# Minibinder mutations at the surface of a phosphoribosyltransferase domain

## The starting interface

The target is a phosphoribosyltransferase domain-containing protein from a marine metagenome, and the binder is an 84-residue minibinder. All structures here are computed models, so every effect on binding is a prediction rather than a measurement.

Target sequence: MGSYSYFYDEYHNDVAQLVERFKKIPNPHIVSIYRGSLPLGVHLSNIFKCPLSIVKYQSRDGEDSKAEWLLNLTADKSVRNNPKFFPHLIVVDDIYDTGETFRAVKALSEFQDNPDYSLMALFGNKNDDGVHYLHEQLRKWIVFPWERTPDPVHVHTEQCKHE

Starting binder: MSPEEEKLEAIRKSGDPKEARIVFRALYYAVKEGYDITAEVVKAILKAAGLEGKAKAFDKLKDFSSKKEVKDKIKEFYEEVMSQ

Predicted structure:
Amino acid sequence: MGSYSYFYDEYHNDVAQLVERFKKIPNPHIVSIYRGSLPLGVHLSNIFKCPLSIVKYQSRDGEDSKAEWLLNLTADKSVRNNPKFFPHLIVVDDIYDTGETFRAVKALSEFQDNPDYSLMALFGNKNDDGVHYLHEQLRKWIVFPWERTPDPVHVHTEQCKHE
Amino acid sequence: MSPEEEKLEAIRKSGDPKEARIVFRALYYAVKEGYDITAEVVKAILKAAGLEGKAKAFDKLKDFSSKKEVKDKIKEFYEEVMSQ
Repeated sequence: MGSYSYFYDEYHNDVAQLVERFKKIPNPHIVSIYRGSLPLGVHLSNIFKCPLSIVKYQSRDGEDSKAEWLLNLTADKSVRNNPKFFPHLIVVDDIYDTGETFRAVKALSEFQDNPDYSLMALFGNKNDDGVHYLHEQLRKWIVFPWERTPDPVHVHTEQCKHE
Repeated sequence: MSPEEEKLEAIRKSGDPKEARIVFRALYYAVKEGYDITAEVVKAILKAAGLEGKAKAFDKLKDFSSKKEVKDKIKEFYEEVMSQ
């Protein structure tokens, strides 16, 4: 198993793709899954000039996994781009893995009471949870552009290991 | 007090340094790209990371005119957290 270096130019092309997908939604509302999608969520909320809410997923040993709102602005009409429309919630994550996170998010009352939402990720695996993802992860460790700081984890190591 | 208890107490008081670095890398990305981020969003993130002291620095930056001040404060804390 190796890693994949995901650069800003590829990322920006992917964001443009997401923007095209949702550009005609009259009242978008970004829901970012803490933590990995925070850069993406902030970016999209700026492009759409729309509110950003934040959800955290908690996995618990021996119990059902849960999602909880860290910031929930979905019911606040004063922040809506278009107050007369119910918001279309666009949930974003960096990686759609097993689907546990998205299933926990869908269990929140805001999604149970309104079935008209979108689930998105940059990378994903083949699962049938209604999540639109742009790239197959293919068991690789993804190094995101915002993670390339003085402490990058071994992007060069993949080249040396011949796997 | 055992080493484990000392570590837990330090985390309670000042937050987990590893968590802080991850969070501020993400927040600083927004600053470097020129994106606006509200104090409300920053506070929610910092509270979730156990960084209550830093979250309080954003209490008085709630005004519509505080966008630059929010970004400046994020940069200040990023530099602090990443320097140790």

On binder helix 2, Glu19 and Ile22 meet target Arg35, Ala26 rests on target Pro39, and Tyr29 lies among target Tyr8, Tyr11, Pro39 and Trp146. In the following loop, binder Tyr35 and Asp36 hydrogen-bond to target His43 and Asn46, respectively. Binder helix 3 covers a largely nonpolar surface formed by target Tyr34, Leu38, Leu52, Ile54, Leu70 and Leu71. Each variant is made from the best design so far and compared with it.

## Helix 3 and the preceding loop

For A44V, predicted binding to the target is lower. Binder Ala44, on helix 3, only grazes target Leu70 and Leu71, and the valine variant cannot be placed reliably. A branched side chain may fit poorly here or strain the helix.

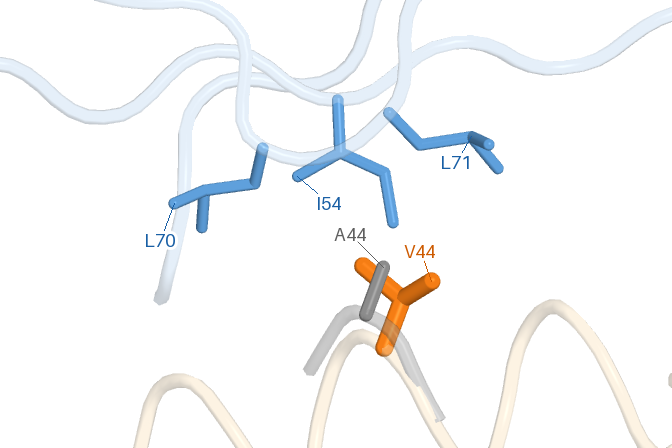
A44V near target Ile54, Leu70 and Leu71, with the old side chain gray, the new one orange and target residues blue. Dashes in these pictures mark polar contacts in a single prediction; the discussion ignores those that don't recur across predictions.

Predicted affinity for the Y35E variant goes down sharply. Binder Tyr35 lies against target His43 and Asn46 and hydrogen-bonds to the histidine, whereas glutamate leaves the binding mode uncertain. A flexible, charged side chain probably cannot replace the ring's broad contact.

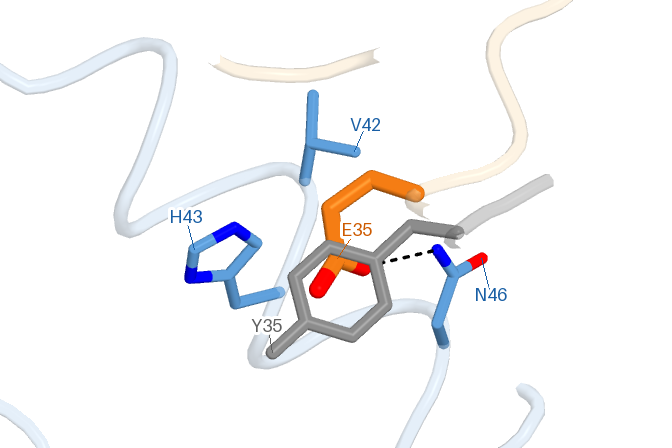
Y35E beside target Val42, His43 and Asn46.

## Helix 2 and its surroundings

The expected effect of Y29F is that binding gets stronger. Phenylalanine keeps the tyrosine's contacts with target Tyr8, Tyr11, Pro39 and Trp146 and adds Pro145, while binder Glu33 gains a hydrogen bond to target His12. This pocket of rings seems to suit a side chain with no hydroxyl to bury. Y29F is carried forward.

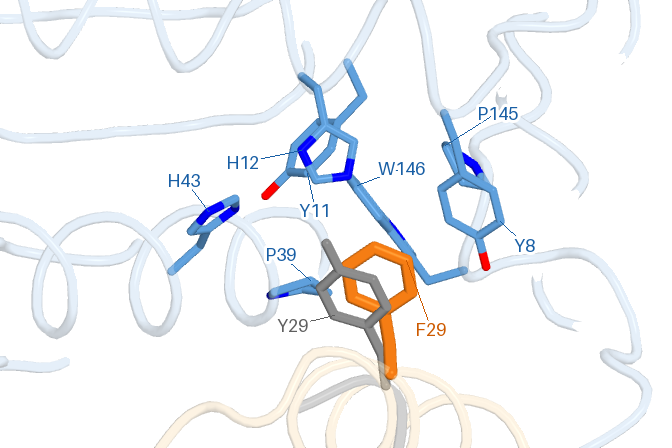
Y29F among target Tyr8, Tyr11, Pro39, Pro145 and Trp146.

E19V, Y28Q, A30R and A44E together are predicted to make a far poorer binder than the best design so far. Binder Glu19 supplies a salt bridge to target Arg35 and a hydrogen bond to target Tyr34, while the other positions have little contact. Valine can form neither bond, and the new charges at binder positions 30 and 44 fall near nonpolar target residues. With no dependable model of the complex, these effects cannot be separated.

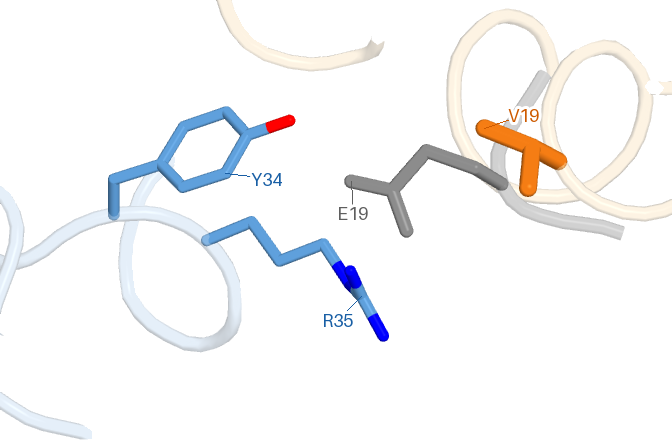
E19V near target Tyr34 and Arg35, with the variant superimposed on the earlier design's pose.

For I22Q, F29Y, Y35F and D36Y combined, predicted binding is much lower. The mutations restore the hydroxyl at binder position 29, remove the one at 35, and replace residues that meet target Arg35 and Asn46. The variant's placement is unresolved, and no single mutation can be blamed.

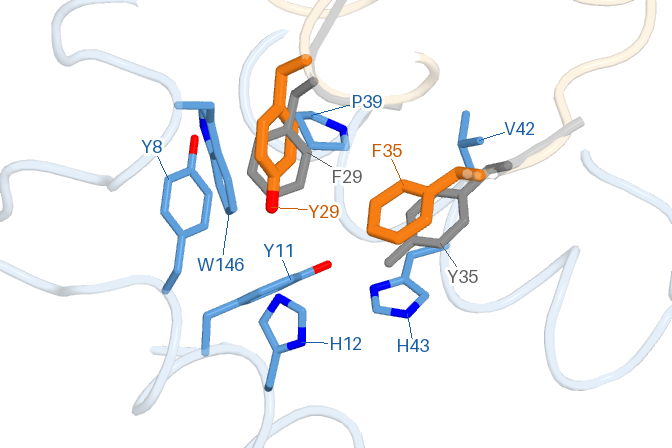
F29Y and Y35F with target Tyr8, Pro39, His43 and Trp146.

Predicted affinity for the E33K variant drops steeply. Binder Glu33 hydrogen-bonds to target His12, whereas lysine only rests against target Tyr8. Binder Tyr35 also loses contact with target Asn46. In this setting, the lysine seems to give up a polar partner without finding another.

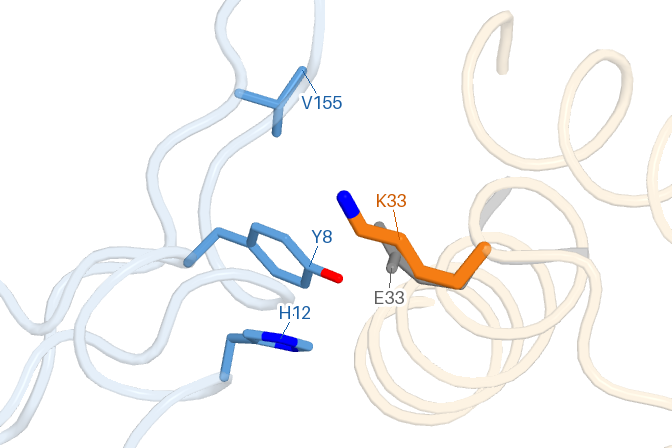
E33K near target Tyr8, His12 and Val155.

## The nonpolar faces of helices 2 and 3

The expected effect of I45T is that binding gets much weaker. Binder Ile45 sits against target Leu38 and Ile54, and with threonine no convincing complex emerges. A smaller, polar side chain presumably leaves this hydrophobic patch poorly covered.

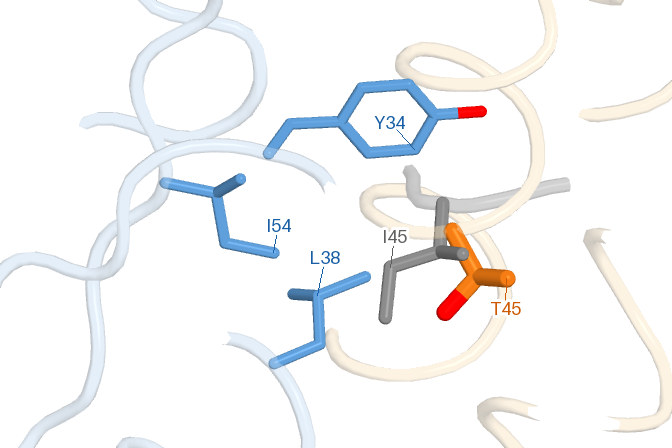
I45T near target Tyr34, Leu38 and Ile54, with the variant superimposed on the earlier design's pose.

A26I is predicted to give a better binder than the best design so far. Alanine touches only target Pro39, while isoleucine also reaches target Arg35. The added nonpolar surface apparently outweighs some losses: binder Glu19 and Val23 part from target Tyr34, and Glu19 no longer lies closely along Arg35, although their salt bridge remains. A26I is kept.

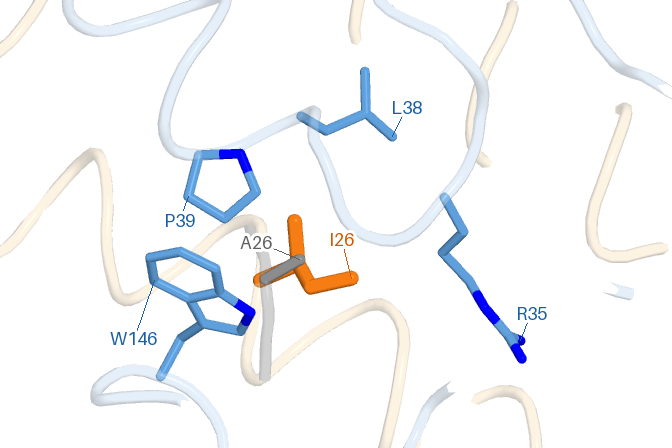
A26I with target Arg35, Leu38, Pro39 and Trp146.

For A30I, predicted binding is higher. One turn further along helix 2, binder Ala30 scarcely reaches target Val42, whereas isoleucine contacts both Val42 and Pro39. It probably fills spare room over this nonpolar stretch of target helix, and it too is kept.

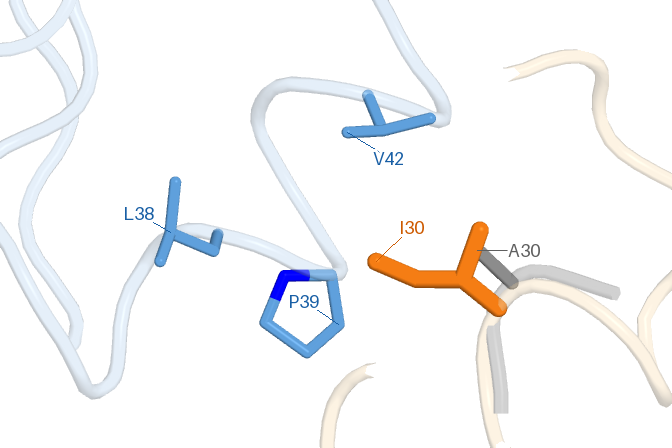
A30I against target Leu38, Pro39 and Val42.

## Across the binding face

Predicted affinity for the variant with I22E, E33K, E40L and L61Y goes up. Binder Glu22 preserves isoleucine's contact with target Arg35 and adds a salt bridge. Binder Lys33 gives up the bond to target His12 but now pairs with target Glu163. Binder Leu40 extends its position's contact from target Leu71 to Leu73, while Tyr61 has no consistent target partner.

Elsewhere, binder Tyr35 gains a hydrogen bond to target Tyr8, binder Phe64 and Tyr78 reach target Val79 and Thr149, and binder Phe29 loses target Tyr11. The lysine's new partner may explain why E33K is tolerated here, but no mutation can be credited individually. All four are carried forward.

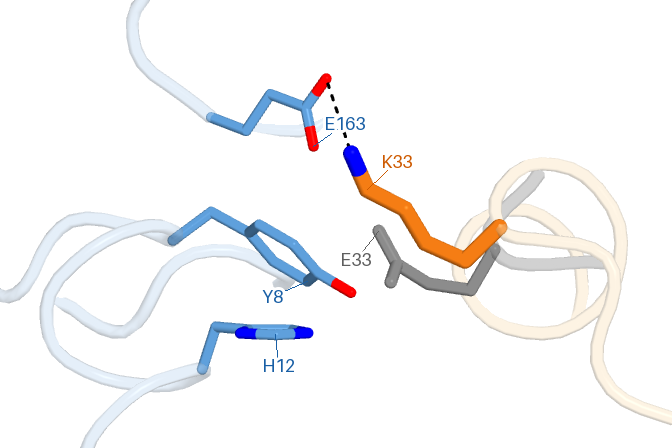
E33K with target Tyr8, His12 and Glu163.

The predicted effect of E19Q, Y35Q, L40F and V41L together is that binding gets much weaker. Binder Gln19 trades the salt bridge with target Arg35 for a hydrogen bond. Binder Gln35 bonds to target Asn46 instead of Tyr8 and His43. On helix 3, Phe40 exchanges target Leu73 for Ala75, and Leu41 adds target Ile54. Binder Phe64 and Tyr78 lose contacts as well, so the cost may be spread across the interface.

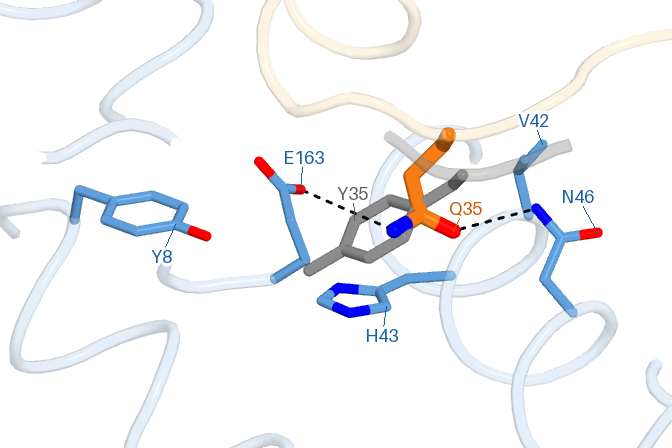
Y35Q with target Tyr8, His43, Asn46 and Glu163.

F29Q, A44T, A49I and Y78V together are expected to yield a far poorer binder than the best design so far. The mutations remove binder Phe29 from its pocket and binder Tyr78 from target Thr149, Pro150 and Pro152, and they enlarge two alanines with marginal contact. Losing both rings is a plausible cause, though the complex is too uncertain to confirm it.

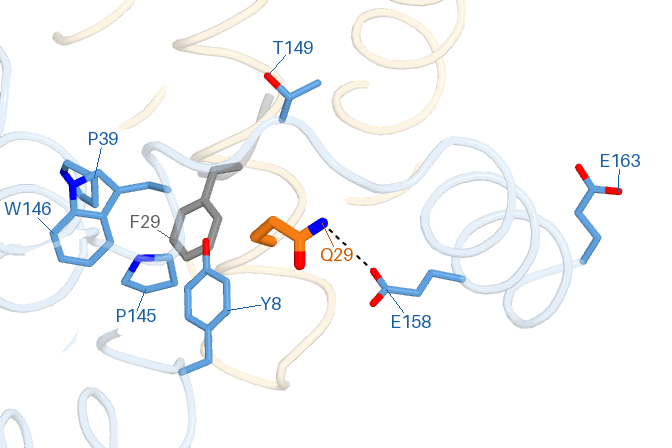
F29Q near target Tyr8, Pro39, Pro145 and Trp146.

For L40F alone, predicted binding is lower. Phenylalanine touches target Leu71 and Leu73 just as leucine does. However, binder Val41 loses target Leu52, and binder Tyr78 loses target Thr149 and its hydrogen bond to the Pro150 backbone. The bulkier ring may shift the binder slightly out of place.

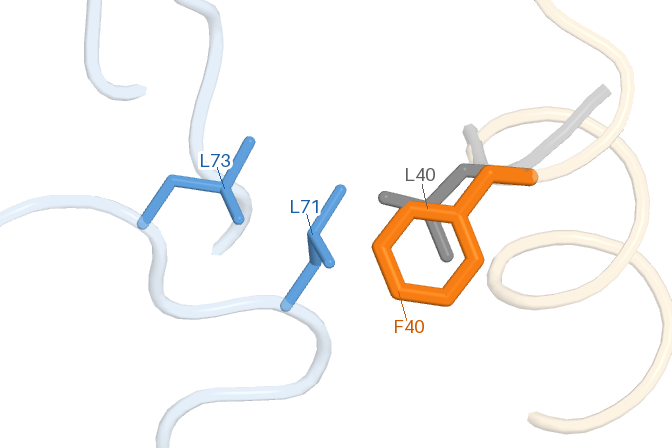
L40F beside target Leu71 and Leu73.

Predicted affinity for the variant with E22Y, F29E, K33Y and A48M falls sharply. The new tyrosines forfeit the salt bridges to target Arg35 and Glu163. Binder Glu29 hydrogen-bonds to target Tyr8 but loses Pro39 and Pro145, while binder Met48 adds target Lys56. Binder Tyr35 and Tyr78 also lose hydrogen bonds. The lost ion pairs and the charge in the pocket may both contribute.

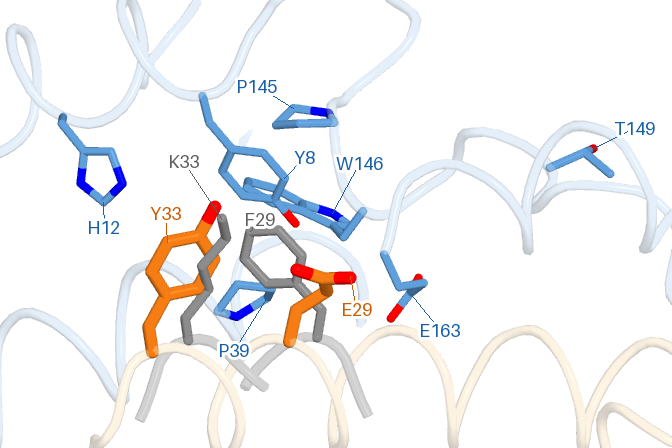
F29E and K33Y with target Tyr8, Pro39, Trp146 and Glu163.

## Contacts from helices 5 and 3

The expected effect of E79F is that binding gets neither stronger nor weaker. Binder Glu79, on helix 5, only brushes target Pro152, and phenylalanine finds no lasting contact. The position appears peripheral, and the mutation is not kept.

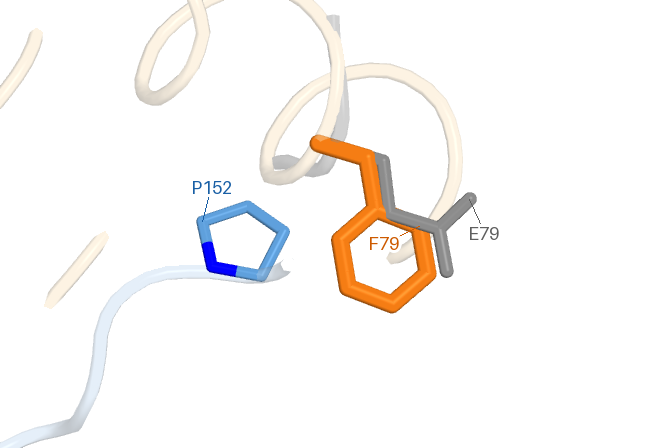
E79F near target Pro152.

I45F is predicted to leave the binder on par with the best design so far. Phenylalanine keeps target Leu38 and exchanges Ile54 for Tyr34 and Arg35. Binder Val23, Ile26 and Ile30 gain contacts nearby, but binder Tyr78 loses its hold on target Thr149, Pro150 and Pro152. Gains and losses seem to cancel, and Ile45 stays.

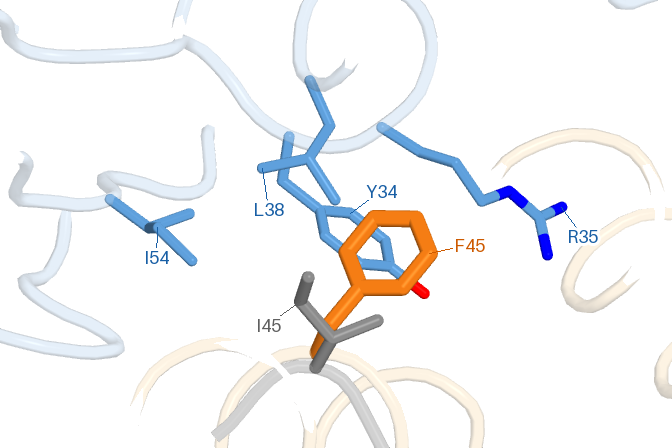
I45F among target Tyr34, Arg35, Leu38 and Ile54.

## The interface as a whole

The best design overall carries I22E, A26I, Y29F, A30I, E33K, E40L and L61Y. Its interface is modeled with confidence, and it is predicted to bind far better than the starting design.

Final binder: MSPEEEKLEAIRKSGDPKEAREVFRILYFIVKKGYDITALVVKAILKAAGLEGKAKAFDKYKDFSSKKEVKDKIKEFYEEVMSQ

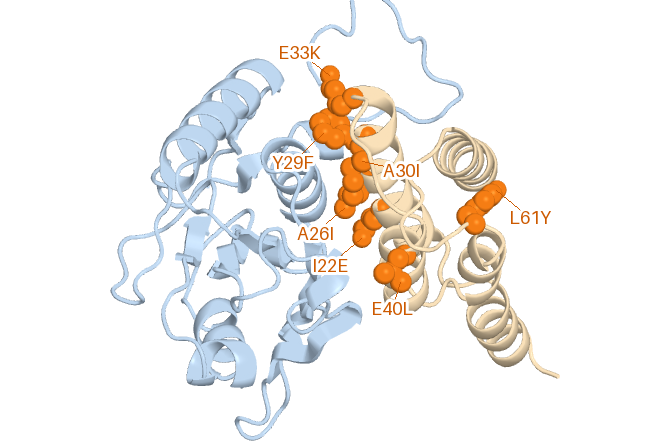
The final complex, with the target pale blue, the binder pale orange and side chains that differ from the start as orange spheres.

The predictions favor a nonpolar center on binder helix 2: phenylalanine at 29 among target Tyr8, Pro39, Pro145 and Trp146, with isoleucines at 26 and 30 around Pro39. In the binder's loop, they favor tyrosine at 35 against target His43. On helix 3, position 45 calls for a large hydrophobic residue over target Leu38, with isoleucine and phenylalanine comparable. Alanine is preferred to valine at 44, and leucine to phenylalanine at 40.

Around this center, the favored design places binder Glu19 and Glu22 against target Arg35, binder Lys33 against target Glu163, and binder Tyr78 along the target's Thr149 to Pro152 loop. Support for these comes from combined mutations and accompanying contact changes, so it is less direct. The predictions argue against polar side chains at binder positions 29 and 45, replacing the tyrosine at 35, and introducing lysine at 33 without an acidic partner.